Engineer: The target is an archaeal YbaK/aminoacyl-tRNA synthetase-associated domain-containing protein.

Target sequence: MGLEEVIESLGGEMINVGKPVKTVAQAVKATGVSPRQIIKSLVLISEKGPILAIVDGESKVSLEKIKQHFGEVRLATPEEVKEITGFEVGGVPPVGINIKTIVDPKVLENEFVIGGGGRIDKLCKLSPKKIVEYQKAEIIEIRE

Starting nanobody, numbered sequentially along the chain: EVQLVESGGGLVQAGGSLRLSCVASGITVRTNALAWYRQPPGNERDWVATIWLKYIFYADSVKGRFTVSRDNAKNTLYLQMNSLEPEDTATYYCWDFNSNIWGQGTLVTVSS

Folding the sequences together gives this model.
Amino acid sequence: MGLEEVIESLGGEMINVGKPVKTVAQAVKATGVSPRQIIKSLVLISEKGPILAIVDGESKVSLEKIKQHFGEVRLATPEEVKEITGFEVGGVPPVGINIKTIVDPKVLENEFVIGGGGRIDKLCKLSPKKIVEYQKAEIIEIRE
Amino acid sequence: EVQLVESGGGLVQAGGSLRLSCVASGITVRTNALAWYRQPPGNERDWVATIWLKYIFYADSVKGRFTVSRDNAKNTLYLQMNSLEPEDTATYYCWDFNSNIWGQGTLVTVSS
């Protein structure tokens, strides 16, 4: 099942922006939503395995808090992101990647969120509850 | 359904070697992040090693003595334990990071 089909099956929507959208500010401009409704899907390498960490667009991820749960951890390089997920940095979606997924509780304060759509010129709109269900995500405070 | 079955434990003299196996089903050892943990008698489970794609990590206490590996054709994870010490006495578990499923464990006893 392709990414767009997964997103639609979760009641979501793929958004074709028609130009690169790599930053929270660019996503806000393209969609008109609040920055807290934008989510970042970050790929991390931990000594226990790869992690997809999801935080809101206003927050920075805390590697220290993640370390407390998963041991030594770092951000994946762009090359590692492509190898692990099949997506480019800036286009990593919050669903459809079969690795351990963790979501900051602030993300769940939104009725819907805007995340990567699998390409740098696409976004997706999804319920964060559906993201947690589909990814079998753990809800952990991971923002600074 | 993910299942992990450990084997190869037993009694070994200090300085000896032992090879543990973990046969997986419901996942593939080629791509999944799999780990060995151990639980010494009366203590918490301690992380030992992780293997995932080309990445391999070891706890400091076992570096240079233990080697994790896998056989993709047999869907099996291995732990080669060399230069064993009495402190390595524990029940050894295989663990899948993504599913958080544990095997039932295999006991290793290292006598002096």

Analyst: Every structure and effect here is predicted, and none rests on binding measurements.

Engineer: The first candidate combines N32K in CDR1 with W52F and Y55W in CDR2. What do the original residues touch, and what happens?

Analyst: N32 has no stable contact, W52 rests on target I45, P50 and I84, and Y55 hydrogen-bonds to target E80. Predicted binding is improved, making this the current lead. K32 grazes target N98, F52 keeps P50, and W55 covers I45, E80 and I84, while binder L53 also reaches I84. Tryptophan may suit that partly hydrophobic patch, but no mutation can be credited alone.

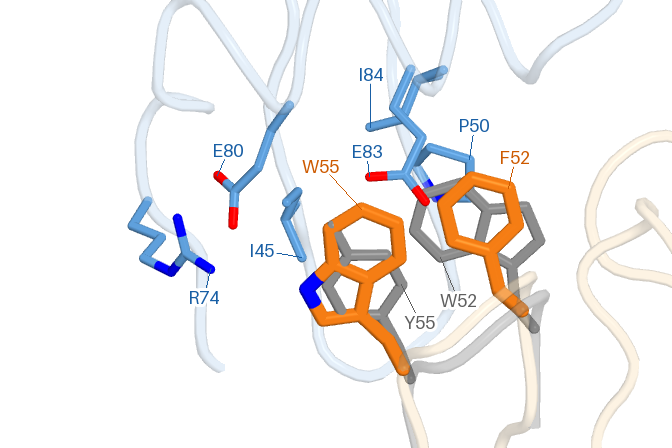
Y55W and W52F near target I45, P50, E80 and I84, with old side chains gray, new ones orange and target residues blue. Dashes in these pictures mark polar contacts in a single prediction; the description keeps to bonds found in a majority of the models.

Engineer: What about F52L, replacing the ring that lies on target P50?

Analyst: It scores far below the current lead, with no reliable binding pose. Leucine is still hydrophobic, so a flat aromatic face against proline may be what matters.

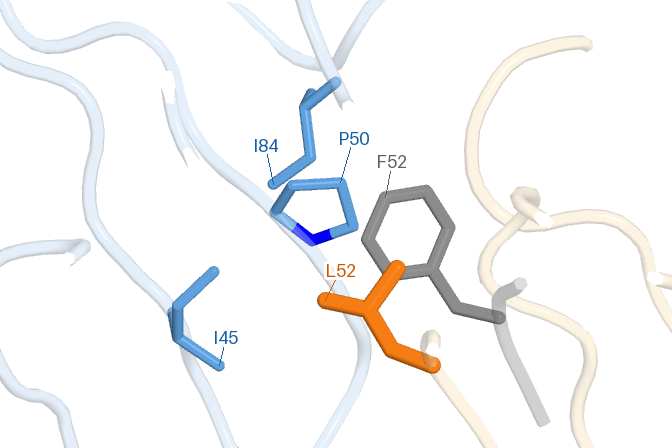
F52L beside target I45, P50 and I84.

Engineer: And F52R, at that same P50 contact?

Analyst: Predicted binding is sharply reduced, and the placement is uncertain. A flexible, charged chain is probably a poor substitute for the ring.

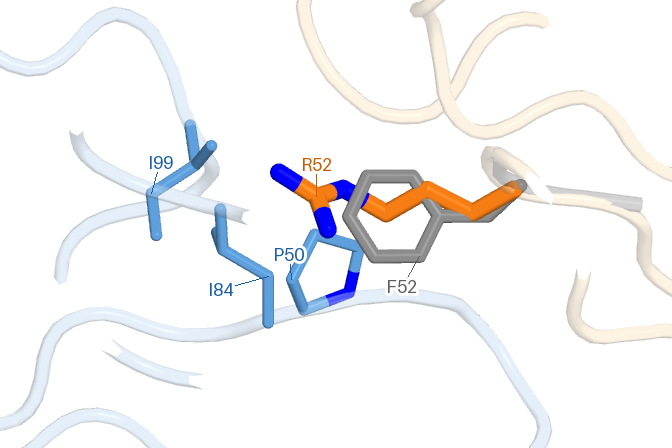
F52R overlaid on the earlier pose, with target P50, I84 and I99.

Engineer: T50 in CDR2 hydrogen-bonds to the target's E47 backbone and touches E47 and K48. How does T50S fare?

Analyst: It outperforms in silico and becomes the current lead. Serine keeps the hydrogen bond and the K48 contact but no longer packs against E47. Dropping a methyl may ease the fit against this target loop.

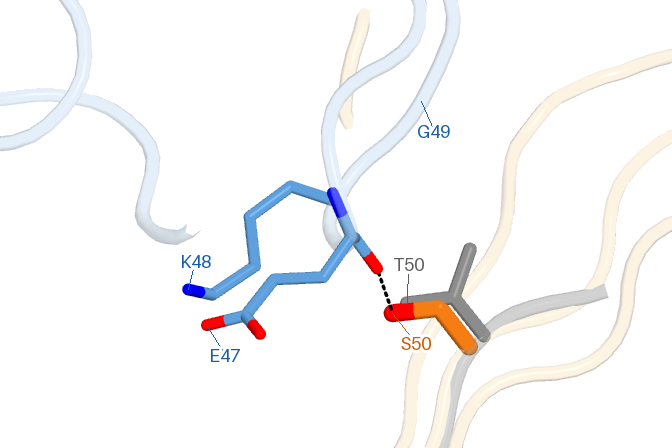
T50S beside target E47, K48 and G49.

Engineer: Next are F52H, L53F and, in CDR3, F97E. F52 touches target G49 and P50, and L53 touches I84. F97 lies against K48, G49, I51, F70 and K100, with a backbone hydrogen bond to K100.

Analyst: This is a much poorer predicted binder, and it docks differently. H52 hydrogen-bonds to target R74, F53 meets S46, E47 and E72, and E97 only brushes R74. Losing both phenylalanine contacts plausibly undoes the original pose.

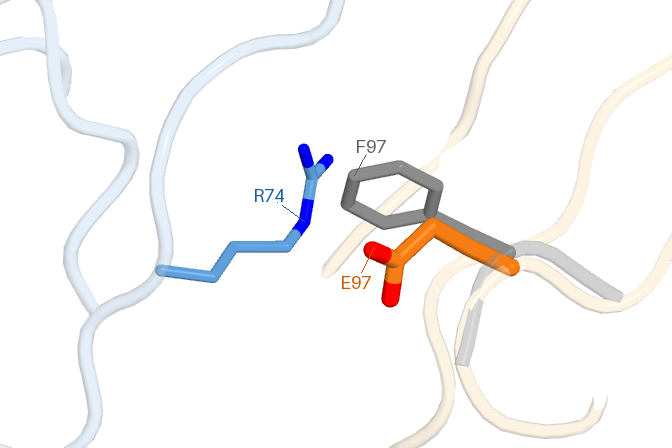
F97E near target R74, with the old binder overlaid on the new pose.

Engineer: What about S50T, K54S and W55Y? S50 bonds to the target's E47 backbone, K54 in CDR2 forms a salt bridge with target E83, and W55 covers I45, E80 and I84.

Analyst: Together they are predicted to be very harmful. T50 keeps the backbone bond, and Y55 hydrogen-bonds to E80 but misses both isoleucines. S54 makes no lasting contact. Binder L53 picks up E83, while framework W47 loses target K48. The lost salt bridge and hydrophobic cover may both contribute.

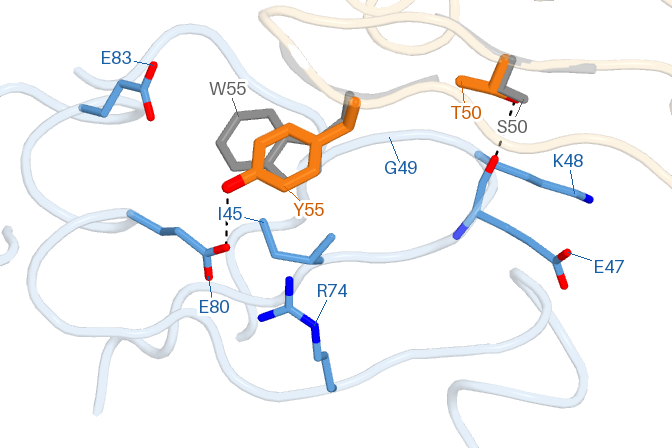
W55Y and S50T near target I45, E47, K48 and E80.

Engineer: W95 in CDR3 leans on target K48. What does W95R do?

Analyst: It scores below the current lead. Arginine lands near the like-charged target K100, and repulsion there probably adds to the loss of packing, although binder L53 gains contact with E83.

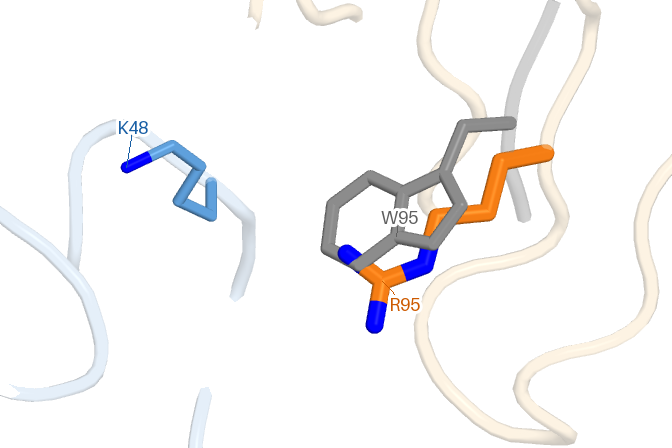
W95R beside target K48.

Engineer: And F57Q, where a CDR2 ring rests on target E47?

Analyst: It underperforms badly in silico. Q57 still touches E47 and binder L53 gains E83, but binder W47 loses target K48, W55 loses I45, and F97 loses its backbone bond to K100. The ring may therefore brace the wider interface.

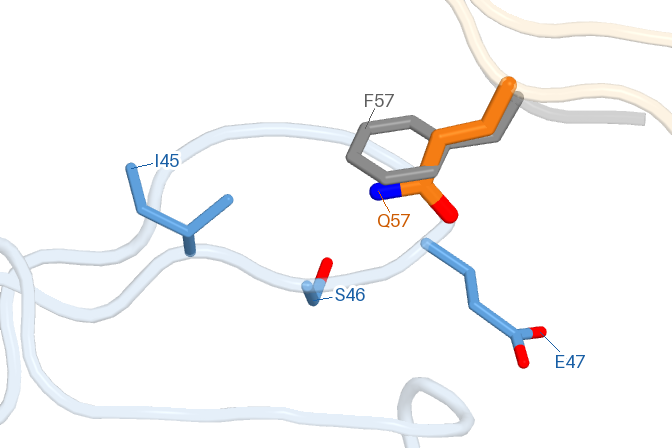
F57Q beside target I45, S46 and E47.

Engineer: Take F52L, F57R and F97A together. Those rings contact target G49 and P50, target E47, and the patch around target I51 and F70, respectively.

Analyst: Predicted binding is greatly reduced, with no dependable pose. F52L is already damaging alone, so this says little about the other mutations.

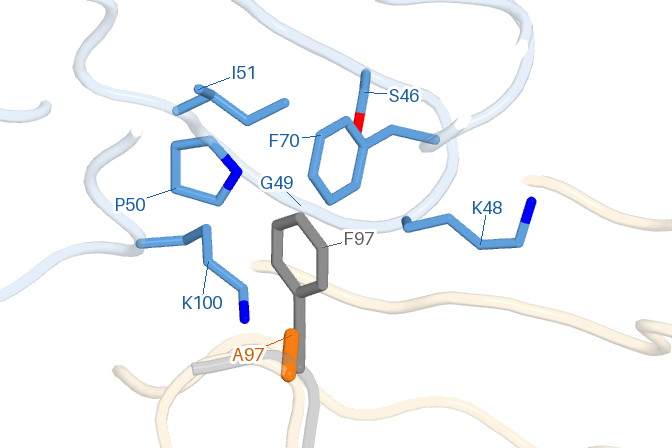
F97A overlaid on the earlier pose, with target K48, I51, F70 and K100.

Engineer: How about S50A, F52Y and K54I, at the contacts with the target's E47 backbone, P50 and E83?

Analyst: The candidate scores far lower, and no convincing complex emerges. Alanine cannot make the side-chain hydrogen bond, isoleucine cannot make the salt bridge, and tyrosine adds a hydroxyl to accommodate. Any of these could be responsible.

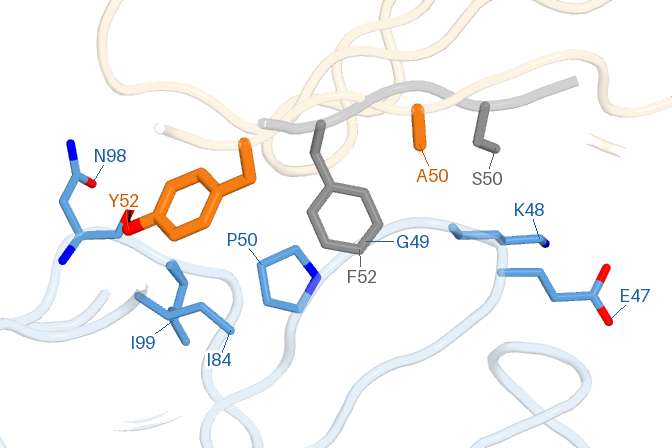
F52Y and S50A near target E47, K48, P50 and I84.

Engineer: What does S50V do by itself, where serine bonds to the target's E47 backbone and touches K48?

Analyst: It is predicted to be severely harmful, leaving the pose unresolved. Valine is about the size of threonine, which this position accepts, so the missing hydroxyl is the likely cause.

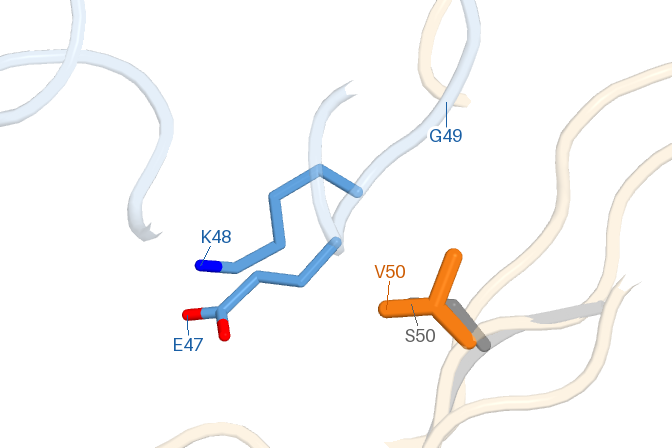
S50V overlaid on the earlier pose, with target E47, K48 and G49.

Engineer: And F97G, at the ring touching target K48, G49, I51, F70 and K100?

Analyst: That gives a far poorer predicted binder with no trustworthy pose. Glycine removes the ring and may loosen CDR3, suggesting that F97 is an anchor.

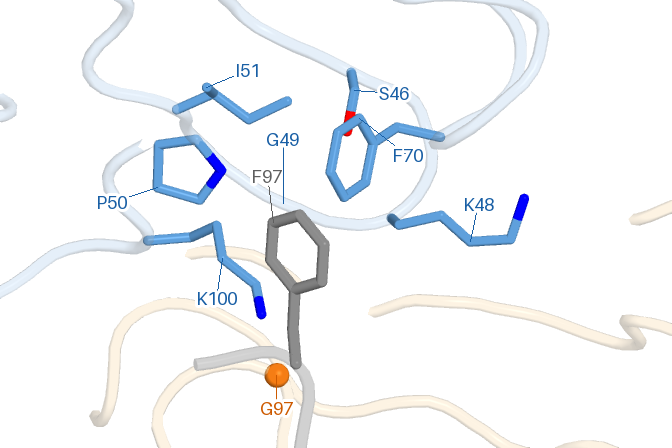
F97G overlaid on the earlier pose, with target K48, I51, F70 and K100.

Engineer: Now A33P, S50L and F57N. A33 in CDR1 skims target K48, G49 and P50, S50 bonds to the E47 backbone, and F57 rests on E47.

Analyst: The combination falls far below the current lead in predicted binding and has no settled pose. Losing the hydroxyl and the ring fits the earlier single mutations, while proline's share is unknown.

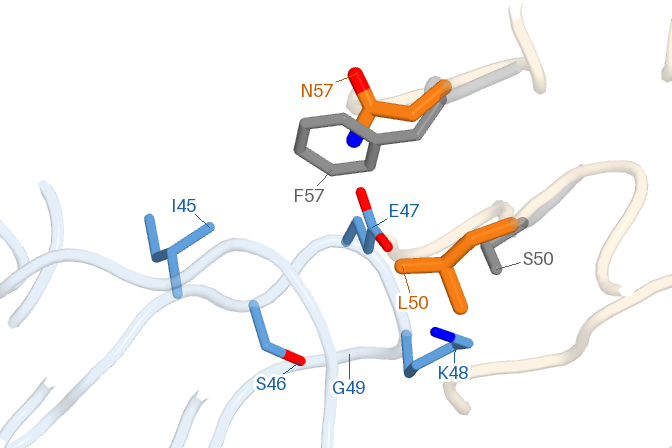
S50L and F57N overlaid on the earlier pose, with target I45, E47 and K48.

Engineer: The binder's N98, in CDR3, hydrogen-bonds to the target's N98 and K100 backbone and touches I99. What about N98Q?

Analyst: It is predicted to be helpful and becomes the current lead. Q98 keeps the bond to target N98 and packs against both I99 and K100, although neither it nor binder F97 now hydrogen-bonds to K100. The longer side chain may fit this loop better, but the contacts do not fully explain the gain.

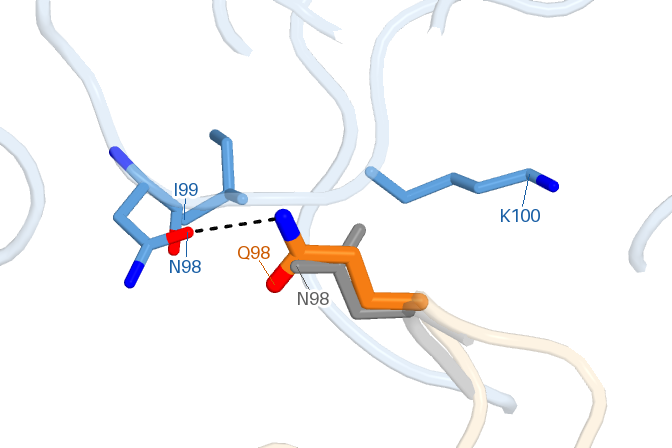
Binder N98Q beside target N98, I99 and K100.

Engineer: Consider F52L, L53I and W55F. F52 sits on target P50, L53 grazes E83, and W55 spans I45, E80 and I84.

Analyst: They underperform by a wide margin in silico, without a credible pose. F52L could account for that by itself, so the other substitutions cannot be judged.

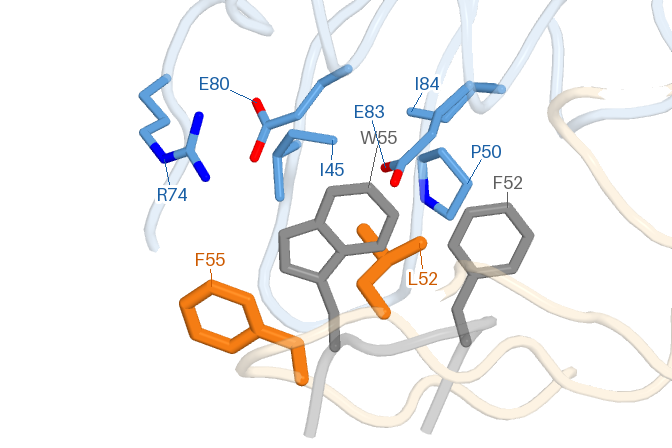
W55F and F52L near target I45, P50, E80 and I84.

Engineer: What about S50Y, again at the contact with the target's E47 backbone and K48?

Analyst: Predicted binding is strongly reduced, and the docking is uncertain. Tyrosine has a hydroxyl, but on a bulky ring that probably crowds the loop and holds it out of position.

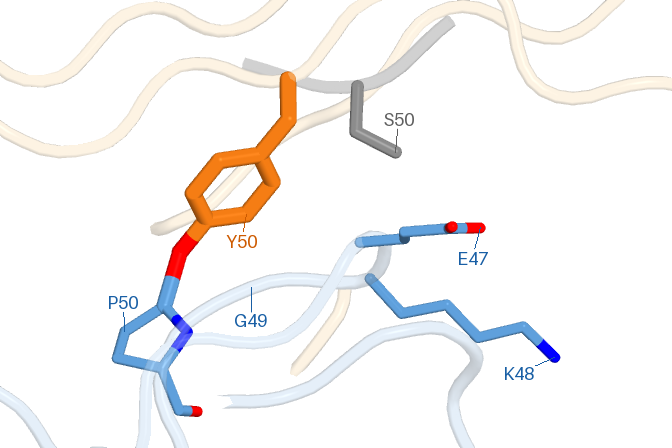
S50Y beside target E47, K48, G49 and P50.

Engineer: And A33R, where alanine lightly touches target K48, G49 and P50?

Analyst: It scores far below the current lead, with no well-defined pose. There is probably little room for arginine, whose charge may also repel K48.

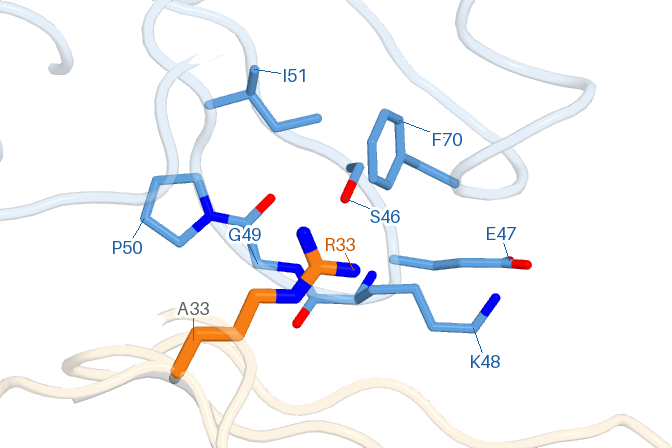
A33R overlaid on the earlier pose, with target K48, G49, P50 and I51.

Engineer: Which design is best overall?

Analyst: The one carrying N32K, T50S, W52F, Y55W and N98Q, which is a far better predicted binder than the start. In its confidently modelled interface, K32 hydrogen-bonds to the target's N98 backbone, and F57 touches target I45 as well as E47.

Final sequence: EVQLVESGGGLVQAGGSLRLSCVASGITVRTKALAWYRQPPGNERDWVASIFLKWIFYADSVKGRFTVSRDNAKNTLYLQMNSLEPEDTATYYCWDFQSNIWGQGTLVTVSS

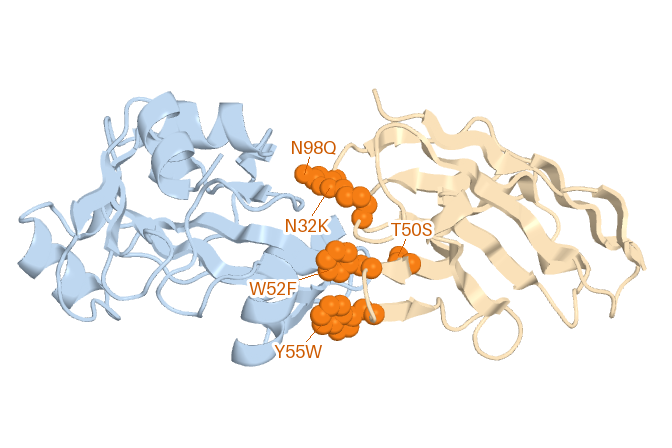
The final complex, with the target pale blue, the binder pale orange and side chains that differ from the start as orange spheres.

Engineer: So what does this target want from a binder?

Analyst: The predictions favor aromatic side chains around the target's stretch from I45 to I51: binder F52 on P50, F57 on E47, W47 and W95 on K48, and F97 reaching I51 and F70. Binder position 50 does best with a small hydroxyl-bearing residue to bond to the E47 backbone, serine ahead of threonine. Glutamine is preferred to asparagine at 98, against target N98 to K100. W55 over target I45 and I84, K54 paired with E83, and K32 near N98 belong to the best design, though none is tested alone.

The predictions argue against replacing the rings at 52, 57 and 97 with nonaromatic residues, against bulk or a missing hydroxyl at 50, and against arginine at 33 or 95, close to the target's lysines.